# Substitutions in an antibody Fv against a glutaredoxin domain-containing protein

The target was a glutaredoxin domain-containing protein from Oceanobacillus.

Target sequence: MDNYDVIIYVSDNNQYCTKVVNLVKKYDVTYKIKNVTQNRDYMTEMQKKGVYGTPAMFVKGEKLSILGFQKERIHHTLRKVEN

Starting Fv, numbered sequentially along each chain: VH: QVQLVQSGAEVKKPGSSVKVSCKASGGTIRSYVISWVRQAPGQGLEWMGWIFLLEGKINYAQKFQGRVIITADESSNTAYMELNSLKSEDTAVYYCAKIRKGAVDEGGLLEPNPFNIWGQGTMVTVSS VL: DIVLTQTPLSLPVSLGDQASISCRSSQSLLYSDGDTQLHWYLQKPGQSPKLLIYKVSDRFSGVPDRFSGSGSGTDFTLKISRVEAEDLGVYFCSQTLQTTSITFGAGTKLELK

Folding the sequences together gives this model.
């Protein structure tokens, strides 16, 4: 995990990736978007973490990633790390 | 809750330098973009520059390029703004402010977010 | 640099009045993500500025409903539906579209008649 609060793996042409990014923008968090369609190293990186689909969100201090657009889970998790 | 607490008021002579501190509490300054904004008495707000320690990036307003140095010390959780070659027109209240967090894009450019947390301000008076 | 022109520079009011403050930008403030990067701050007497409204119309946390922002293109407006004593101070618009050249309007002082 780089020194960001949130890492989001996304792919092109995925409306749920757009929804996750737009939701994350509502919180006072630093986030990095890793587009697996545009950079295959990000695909390999994500798969080494045991995740094979997008959107996938990793939050600093959380053990489990958040897969897909899980609005309530994203909200509660980001509330814990928001500054 | 995040707070920014600045060092106390200073009186300086022309030609000298001032270094204002901005200590963060309730968060980690490494992850913040800290901006400096000044306000001359009875005047508006003037942006001076910002630092983003996490990305190793610093930007200065053109007007202050060459006179201002913005730094941060992660171990003390404190940002600093140093203004050199002081003139009477540098008399102002100096604010630090945190830019609301956001994305770092592919080129490392800062997402264009507003200032969501402000320090209390530091009066710097440059006499004569 | 993007120039922001505020009108009026001084706005005398009575408590309970509606107030309207204008900010005009020398160019579009639309960012590539579809958001317009025009923000409003309130500086109460003796205090630091505080974020009031961001991205034209979004109220910052804790800001009362009597504050509303609107606008499009280069013309933006801040409205206060019923002015209260705690609303007195100087209102600044600001743009962050150019993160290396952030600018502010000159301010509008909201004061009692």
């Amino acid at each position: 995990m780089d020194n960001y609060d949130v890492i989001i793996y996304v792919s092109d042409n995925n409306q749920y990736c757009t929804k996750v990014v737009n939701l994350v923008k509502k919180y006072d968090v630093t986030y990095k978007i890793k587009n697996v369609t545009q950079n295959r190293d990000y695909m390999t990186e994500m798969q080494k973490k045991g995740v094979y689909g997008t959107p996938a969100m990793f939050v600093k201090g959380e053990k489990l990633s958040i897969l897909g657009f899980q609005k309530e889970r994203i909200h509660h998790t980001l509330r814990k790390v928001e500054n | 809750q995040v707070q920014l607490v600045q060092s106390g008021a200073e009186v300086k002579k022309p030609g000298s330098s001032v270094k204002v501190s901005c200590k963060a509490s309730g968060g980690t300054i490494r992850s913040y973009v800290i901006s400096w904004v000044r306000q001359a008495p009875g005047q508006g707000l003037e942006w001076m520059g910002w630092i983003f320690l996490l990305e190793g990036k610093i930007n200065y307003a053109q007007k202050f390029q060459g006179r201002v140095i913005i730094t941060a010390d992660e171990s003390s959780n404190t940002a600093y703004m140093e203004l050199n070659s002081l003139k009477s027109e540098d008399t102002a209240v100096y604010y630090c402010a945190k830019i609301r967090k956001g994305a770092v894009d592919e080129g490392g450019l800062l997402e264009p977010n507003p200032f969501n947390i402000w320090g209390q301000g530091t009066m710097v008076t440059v006499s004569s | 640099d993007i120039v922001l022109t505020q009108t009026p520079l001084s706005l005398p009011v009575s408590l309970g009045d509606q107030a309207s403050i204008s900010c005009r930008s020398s160019q579009s403030l639309l960012y590539s993500d579809g958001d317009t990067q025009l923000h409003w701050y309130l500086q109460k007497p003796g205090q630091s500025p505080k974020l009031l409204i961001y991205k034209v119309s979004d109220r910052f946390s804790g800001v009362p409903d009597r504050f509303s922002g609107s606008g499009s293109g280069t013309d933006f407006t801040l409205k206060i539906s019923r002015v209260e004593a705690e609303d007195l101070g100087v209102y600044f618009c600001s743009q962050t579209l150019q993160t290396t050249s952030i600018t502010f309007g000159a301010g509008t002082k909201l004061e009692l008649k």

All structures and binding outcomes described here were computed, and none was measured experimentally.

Mutant 1. Heavy-chain K101P, in CDR-H3, was less likely to bind, by the model, than the starting sequence. The lysine had formed a salt bridge with target D5, lain against D28 and V29, and hydrogen-bonded to D28 through its own backbone. Proline, which has neither a charge nor a backbone NH, only grazed D28, V29 and Y31. Heavy-chain V104 also lost its backbone hydrogen bond with target Y31, suggesting that the disturbance spread along the loop. The starting sequence remained the parent.

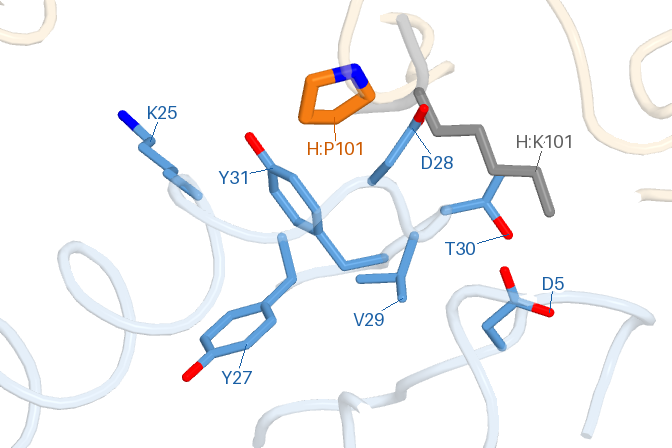
Heavy-chain K101P near target D5, D28, V29 and Y31, with the old side chain in gray, the new one in orange and target residues in blue. Each close-up shows one of several predicted models, with close polar atoms joined by dashes; only those that persist from model to model count as bonds in the text.

Mutant 2. Heavy-chain Y32F (CDR-H1) and E55A (CDR-H2) together ranked lower than the parent sequence and were discarded. Y32 had rested against N83, the target's last residue, while E55 had lain against target Y4 and hydrogen-bonded to it. Both substitutions removed polar groups, but the model could not place the mutant reliably, and neither could be blamed individually.

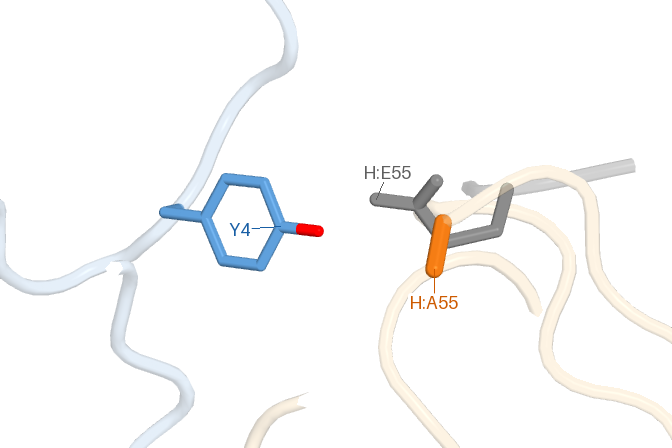
Heavy-chain E55A beside target Y4.

Mutant 3. Heavy-chain N116D, in CDR-H3, was expected to reduce affinity and was not kept. The asparagine had hydrogen-bonded to D28, in a target loop. Aspartate has nearly the same shape, but it replaced a hydrogen-bond donor with a negative charge close to that of D28. Repulsion between the carboxylates was the likely cost.

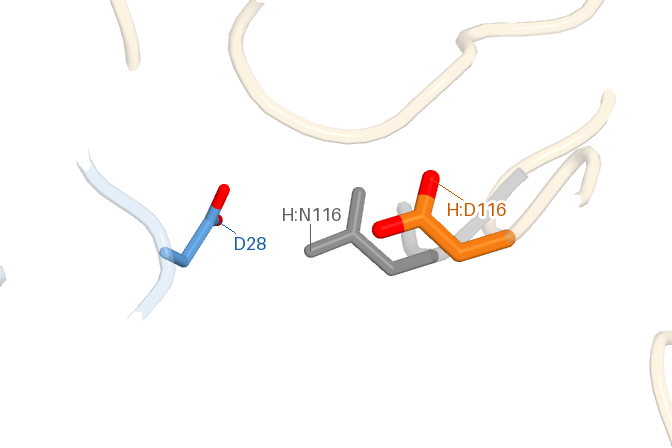
Heavy-chain N116D beside target D28.

Mutant 4. Heavy-chain R100K, in CDR-H3, produced a large predicted gain and became the parent sequence. Arginine had hydrogen-bonded to the backbone of target K26, whereas lysine bonded to the backbone of K25 and Y27, where a helix gives way to a loop. Carbonyl oxygens at the end of a helix are good partners for a positive group. Since both residues are positive, the gain probably came from a better fit of lysine's compact ammonium group among them.

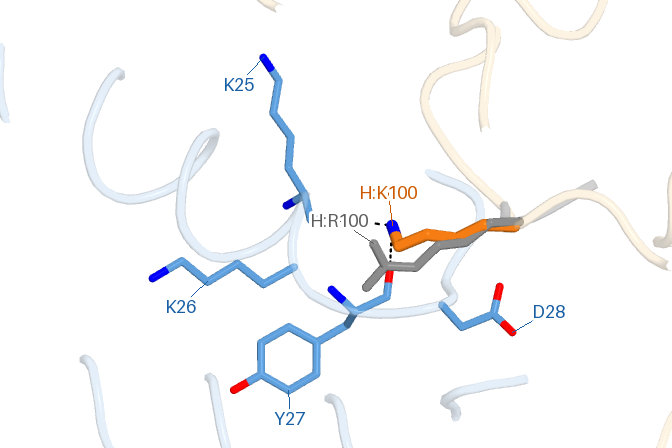
Heavy-chain R100K beside target K25, K26, Y27 and D28.

Mutant 5. Combining heavy-chain Y32M with light-chain D35E (CDR-L1) gave a predicted loss, and the parent sequence stood. In that parent, Y32 only brushed target N83, while D35 formed a salt bridge with target K25. Neither replacement held a lasting contact. Glutamate preserved the charge, so its extra length may have spoiled the bridge, although the methionine could also have contributed to the loss.

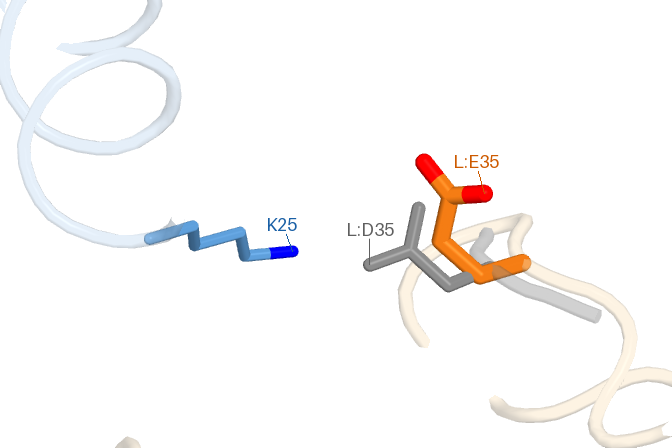
Light-chain D35E near target K25.

Mutant 6. With heavy-chain G102L, in CDR-H3, the Fv was far less likely to bind, by the model, and the substitution was dropped. The glycine had paired backbone to backbone with target V29 and Y31, at the start of a strand. No dependable binding arrangement emerged for the mutant. Such close pairing plausibly left no room for a bulky side chain, or required a conformation that glycine adopts more easily.

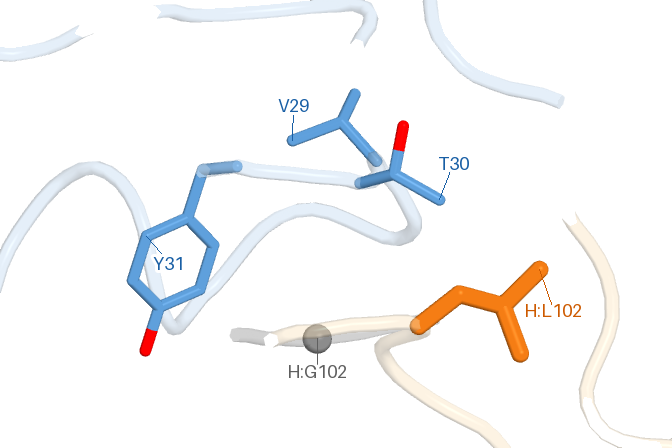
Heavy-chain G102L beside target V29, T30 and Y31.

Mutant 7. Heavy-chain I99A, in CDR-H3, ranked higher and was carried forward in the parent sequence. Neither isoleucine nor alanine made a persistent contact with the target, although heavy-chain E55 gained contact with target Y4. The contacts did not explain the result well. The smaller side chain may have acted indirectly, by letting the loop settle differently.

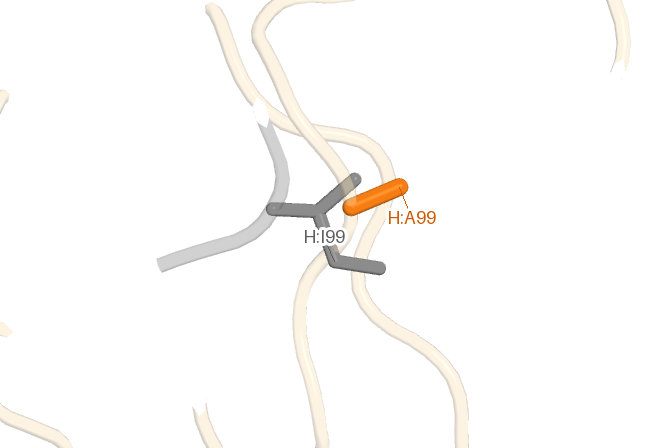
Heavy-chain I99A, with no target residue close enough to be drawn.

Mutant 8. Heavy-chain S31F (CDR-H1) with F52R (CDR-H2) was expected to reduce affinity sharply, and neither was retained. S31 had scarcely reached target T30, and the new phenylalanine lay against N3. F52 had rested on target Y4, but arginine found no stable partner. The Fv shifted on the target: heavy-chain K98 gained a salt bridge with D28 and G102 gained backbone bonds with V29 and Y31, while L54 lost T30 and E55 lost both Y4 and its salt bridge with K32. Giving up an aromatic contact at Y4 may have mattered, but its effect could not be separated from the added bulk at position 31.

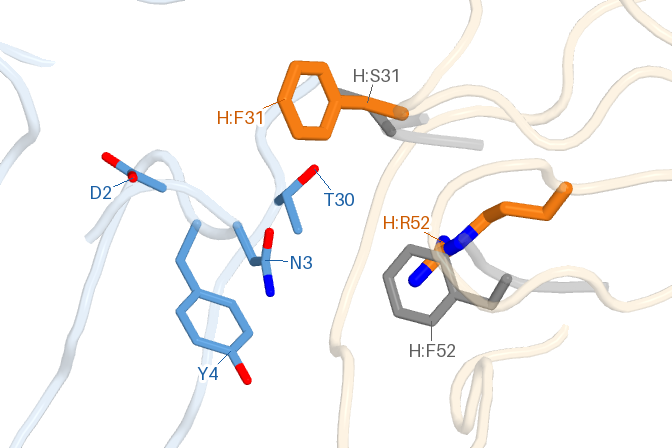
Heavy-chain S31F and F52R near target D2, N3, Y4 and T30.

Mutant 9. Heavy-chain A103L and I117Y, both in CDR-H3, were together expected to enhance affinity, and both entered the parent sequence. Alanine had contacted only target Y31, whereas leucine extended along the strand over Y31, K32 and I33. Y117 lightly touched target D28 and N83, where isoleucine had made no lasting contact. Elsewhere in the heavy chain, V2 and Y32 settled against N83 and K98 gained a salt bridge with D28, while L54 lost T30 and E55 lost its packing with Y4 and its bridge to K32. Greater nonpolar coverage of the strand was a plausible benefit, but neither substitution was tested alone.

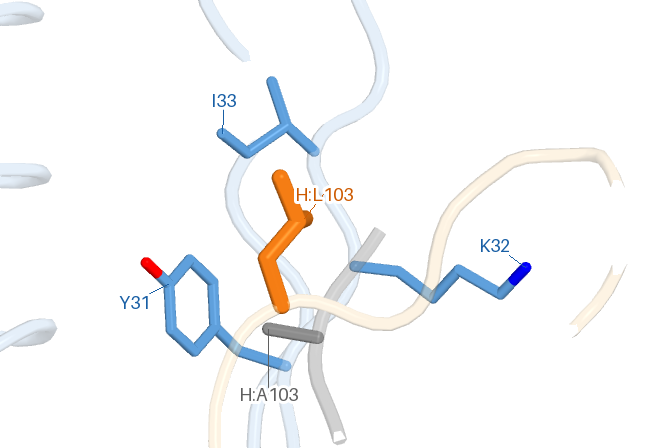
Heavy-chain A103L beside target Y31, K32 and I33.

Mutant 10. A large predicted loss followed heavy-chain G27A, in CDR-H1, so glycine was kept. Both residues made only glancing contact with target N83, and the changes appeared elsewhere. Heavy-chain Y32 came away from N83, K100 lost its hydrogen bond to the backbone of target Y27, and D105 lost its backbone bond to target K32. The added methyl group may have altered the shape of CDR-H1 and, through it, the seating of CDR-H3.

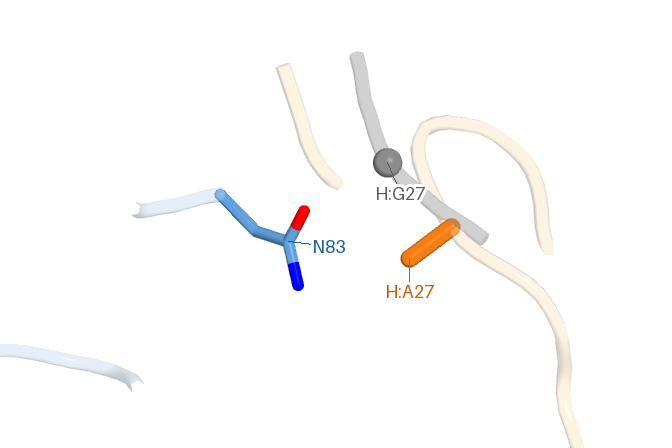
Heavy-chain G27A near target N83.

Mutant 11. Heavy-chain N116I ranked far lower than the parent sequence and was set aside. Isoleucine could not reproduce the side-chain hydrogen bond to target D28 and made only marginal contact with it. Heavy-chain Y32 lost N83 and D105 lost its backbone bond to K32, although light-chain K55 was no longer close to the like charge of target K25. Taken with N116D, this suggested that the position needed a hydrogen-bond donor facing D28, and that simply avoiding negative charge was not enough.

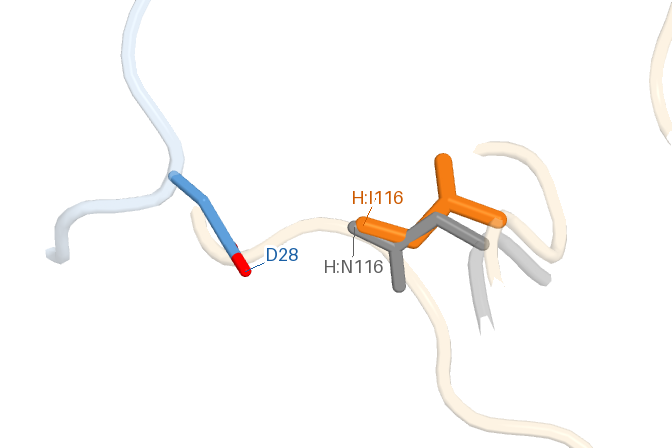
Heavy-chain N116I beside target D28.

Mutant 12. Light-chain K55R, in CDR-L2, left predicted affinity essentially unchanged, and the parent sequence kept its lysine. That lysine sat close to the positive charge of target K25. Arginine added some packing against K25 but preserved the like-charge pairing, which may explain why little changed.

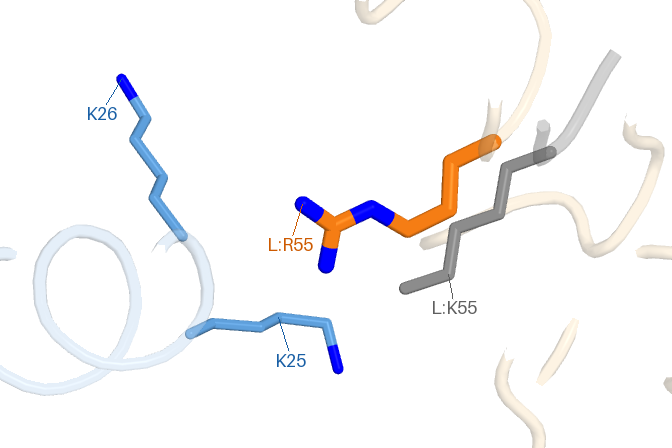
Light-chain K55R near target K25 and K26.

Mutant 13. The pair of heavy-chain substitutions E55K and Y117L was less likely to bind, by the model, and was not adopted. E55 had hydrogen-bonded to target Y4, and Y117 had skimmed D28 and N83, but neither replacement stayed in contact. Other heavy-chain contacts rearranged: K101 traded packing against N83 for a hydrogen bond, V104 reached T30 and E106 formed a salt bridge with K32, while L54 lost Y4 and L103 lost K32. Weaker engagement of Y4 was a possible cause, though the loss of the tyrosine at 117 could not be excluded.

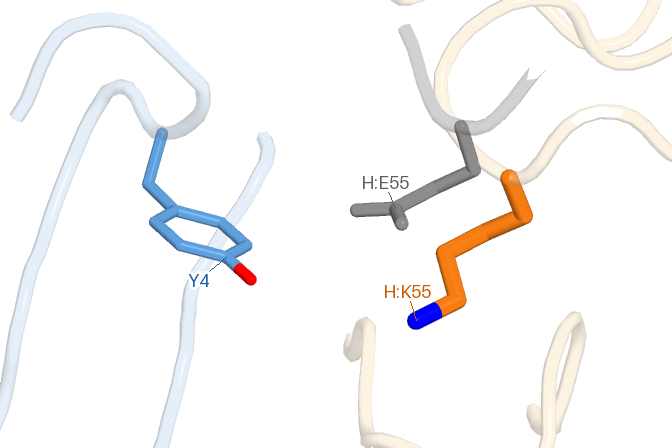
Heavy-chain E55K near target Y4.

Mutant 14. Heavy-chain K100S was expected to reduce affinity greatly, and the lysine stayed. With serine in place of the side chain that bonded to the backbone of target K25 and Y27, the model found no convincing placement for the Fv. Serine is uncharged and was probably too short to reach the helix end. The position thus appeared to require reach and positive charge, with lysine fitting better than arginine.

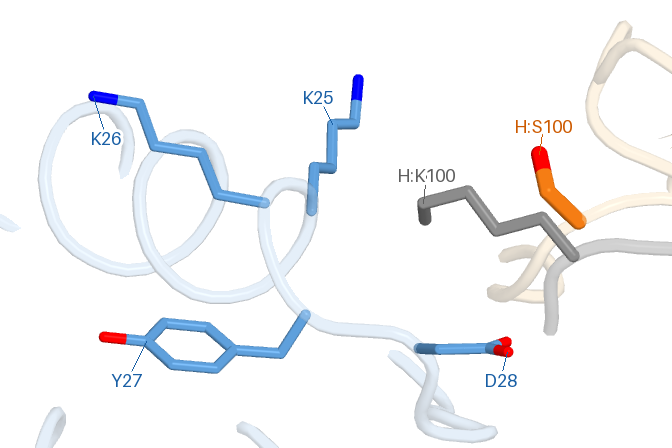
Heavy-chain K100S near target K25, K26, Y27 and D28.

Mutant 15. Heavy-chain E111P, in CDR-H3, brought a predicted loss and was not carried forward. The glutamate had formed a salt bridge with target K25, whereas proline made no sustained contact. Light-chain D33 also lost its bridge to K25, light-chain K55 no longer lay near that residue, and heavy-chain D105 lost its backbone bond to K32. Both the missing charge and proline's constraint on the loop could have loosened the acidic cluster around K25.

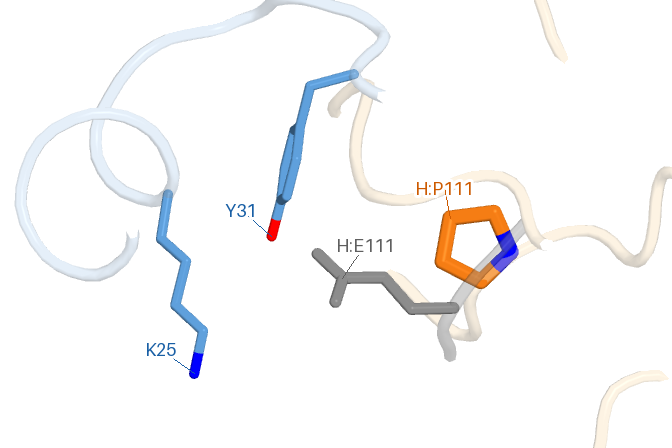
Heavy-chain E111P near target K25 and Y31.

The best design was mutant 9, which carried heavy-chain I99A, R100K, A103L and I117Y. It ranked far higher than the starting Fv, and its interface was predicted with confidence.

Final sequence: VH: QVQLVQSGAEVKKPGSSVKVSCKASGGTIRSYVISWVRQAPGQGLEWMGWIFLLEGKINYAQKFQGRVIITADESSNTAYMELNSLKSEDTAVYYCAKAKKGLVDEGGLLEPNPFNYWGQGTMVTVSS VL: DIVLTQTPLSLPVSLGDQASISCRSSQSLLYSDGDTQLHWYLQKPGQSPKLLIYKVSDRFSGVPDRFSGSGSGTDFTLKISRVEAEDLGVYFCSQTLQTTSITFGAGTKLELK

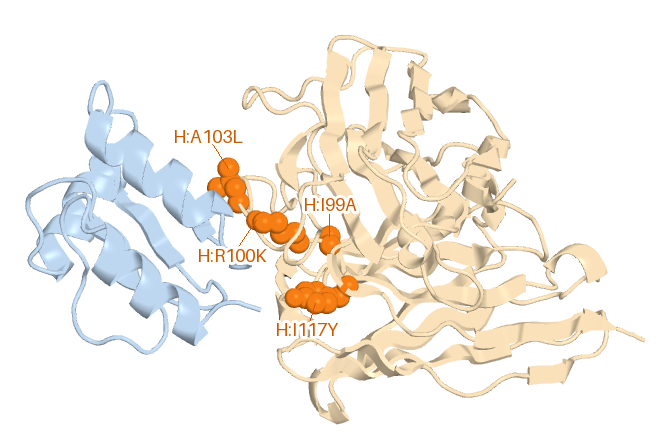
The final complex, with the target in pale blue, the binder in pale orange and side chains that differ from the start as orange spheres.

Overall, the predictions favored a CDR-H3 that followed the target from the helix end at K25 to the strand at Y31–I33. In the heavy chain, this meant lysine at 100 for the target backbone, lysine at 101 for D5, and glycine at 102, which shared the backbone pairing with V104. Leucine at 103 covered the strand and was favored in combination with tyrosine at 117. Target D28 was met by the neutral donor N116 and by K98, which was never varied. Target K25 was met by acidic side chains at heavy-chain 111 and light-chain 33 and 35. At the edges, heavy-chain L54 and E55 engaged Y4, and V2 and Y32 engaged N83, although no single substitution established their value. Small residues were preferred at heavy-chain 27 and 99 despite little or no direct contact.

In the heavy chain, the predictions argued against proline at 101 or 111, added bulk at 27 or 102, a short neutral side chain at 100, and an acidic or nonpolar residue at 116 facing target D28.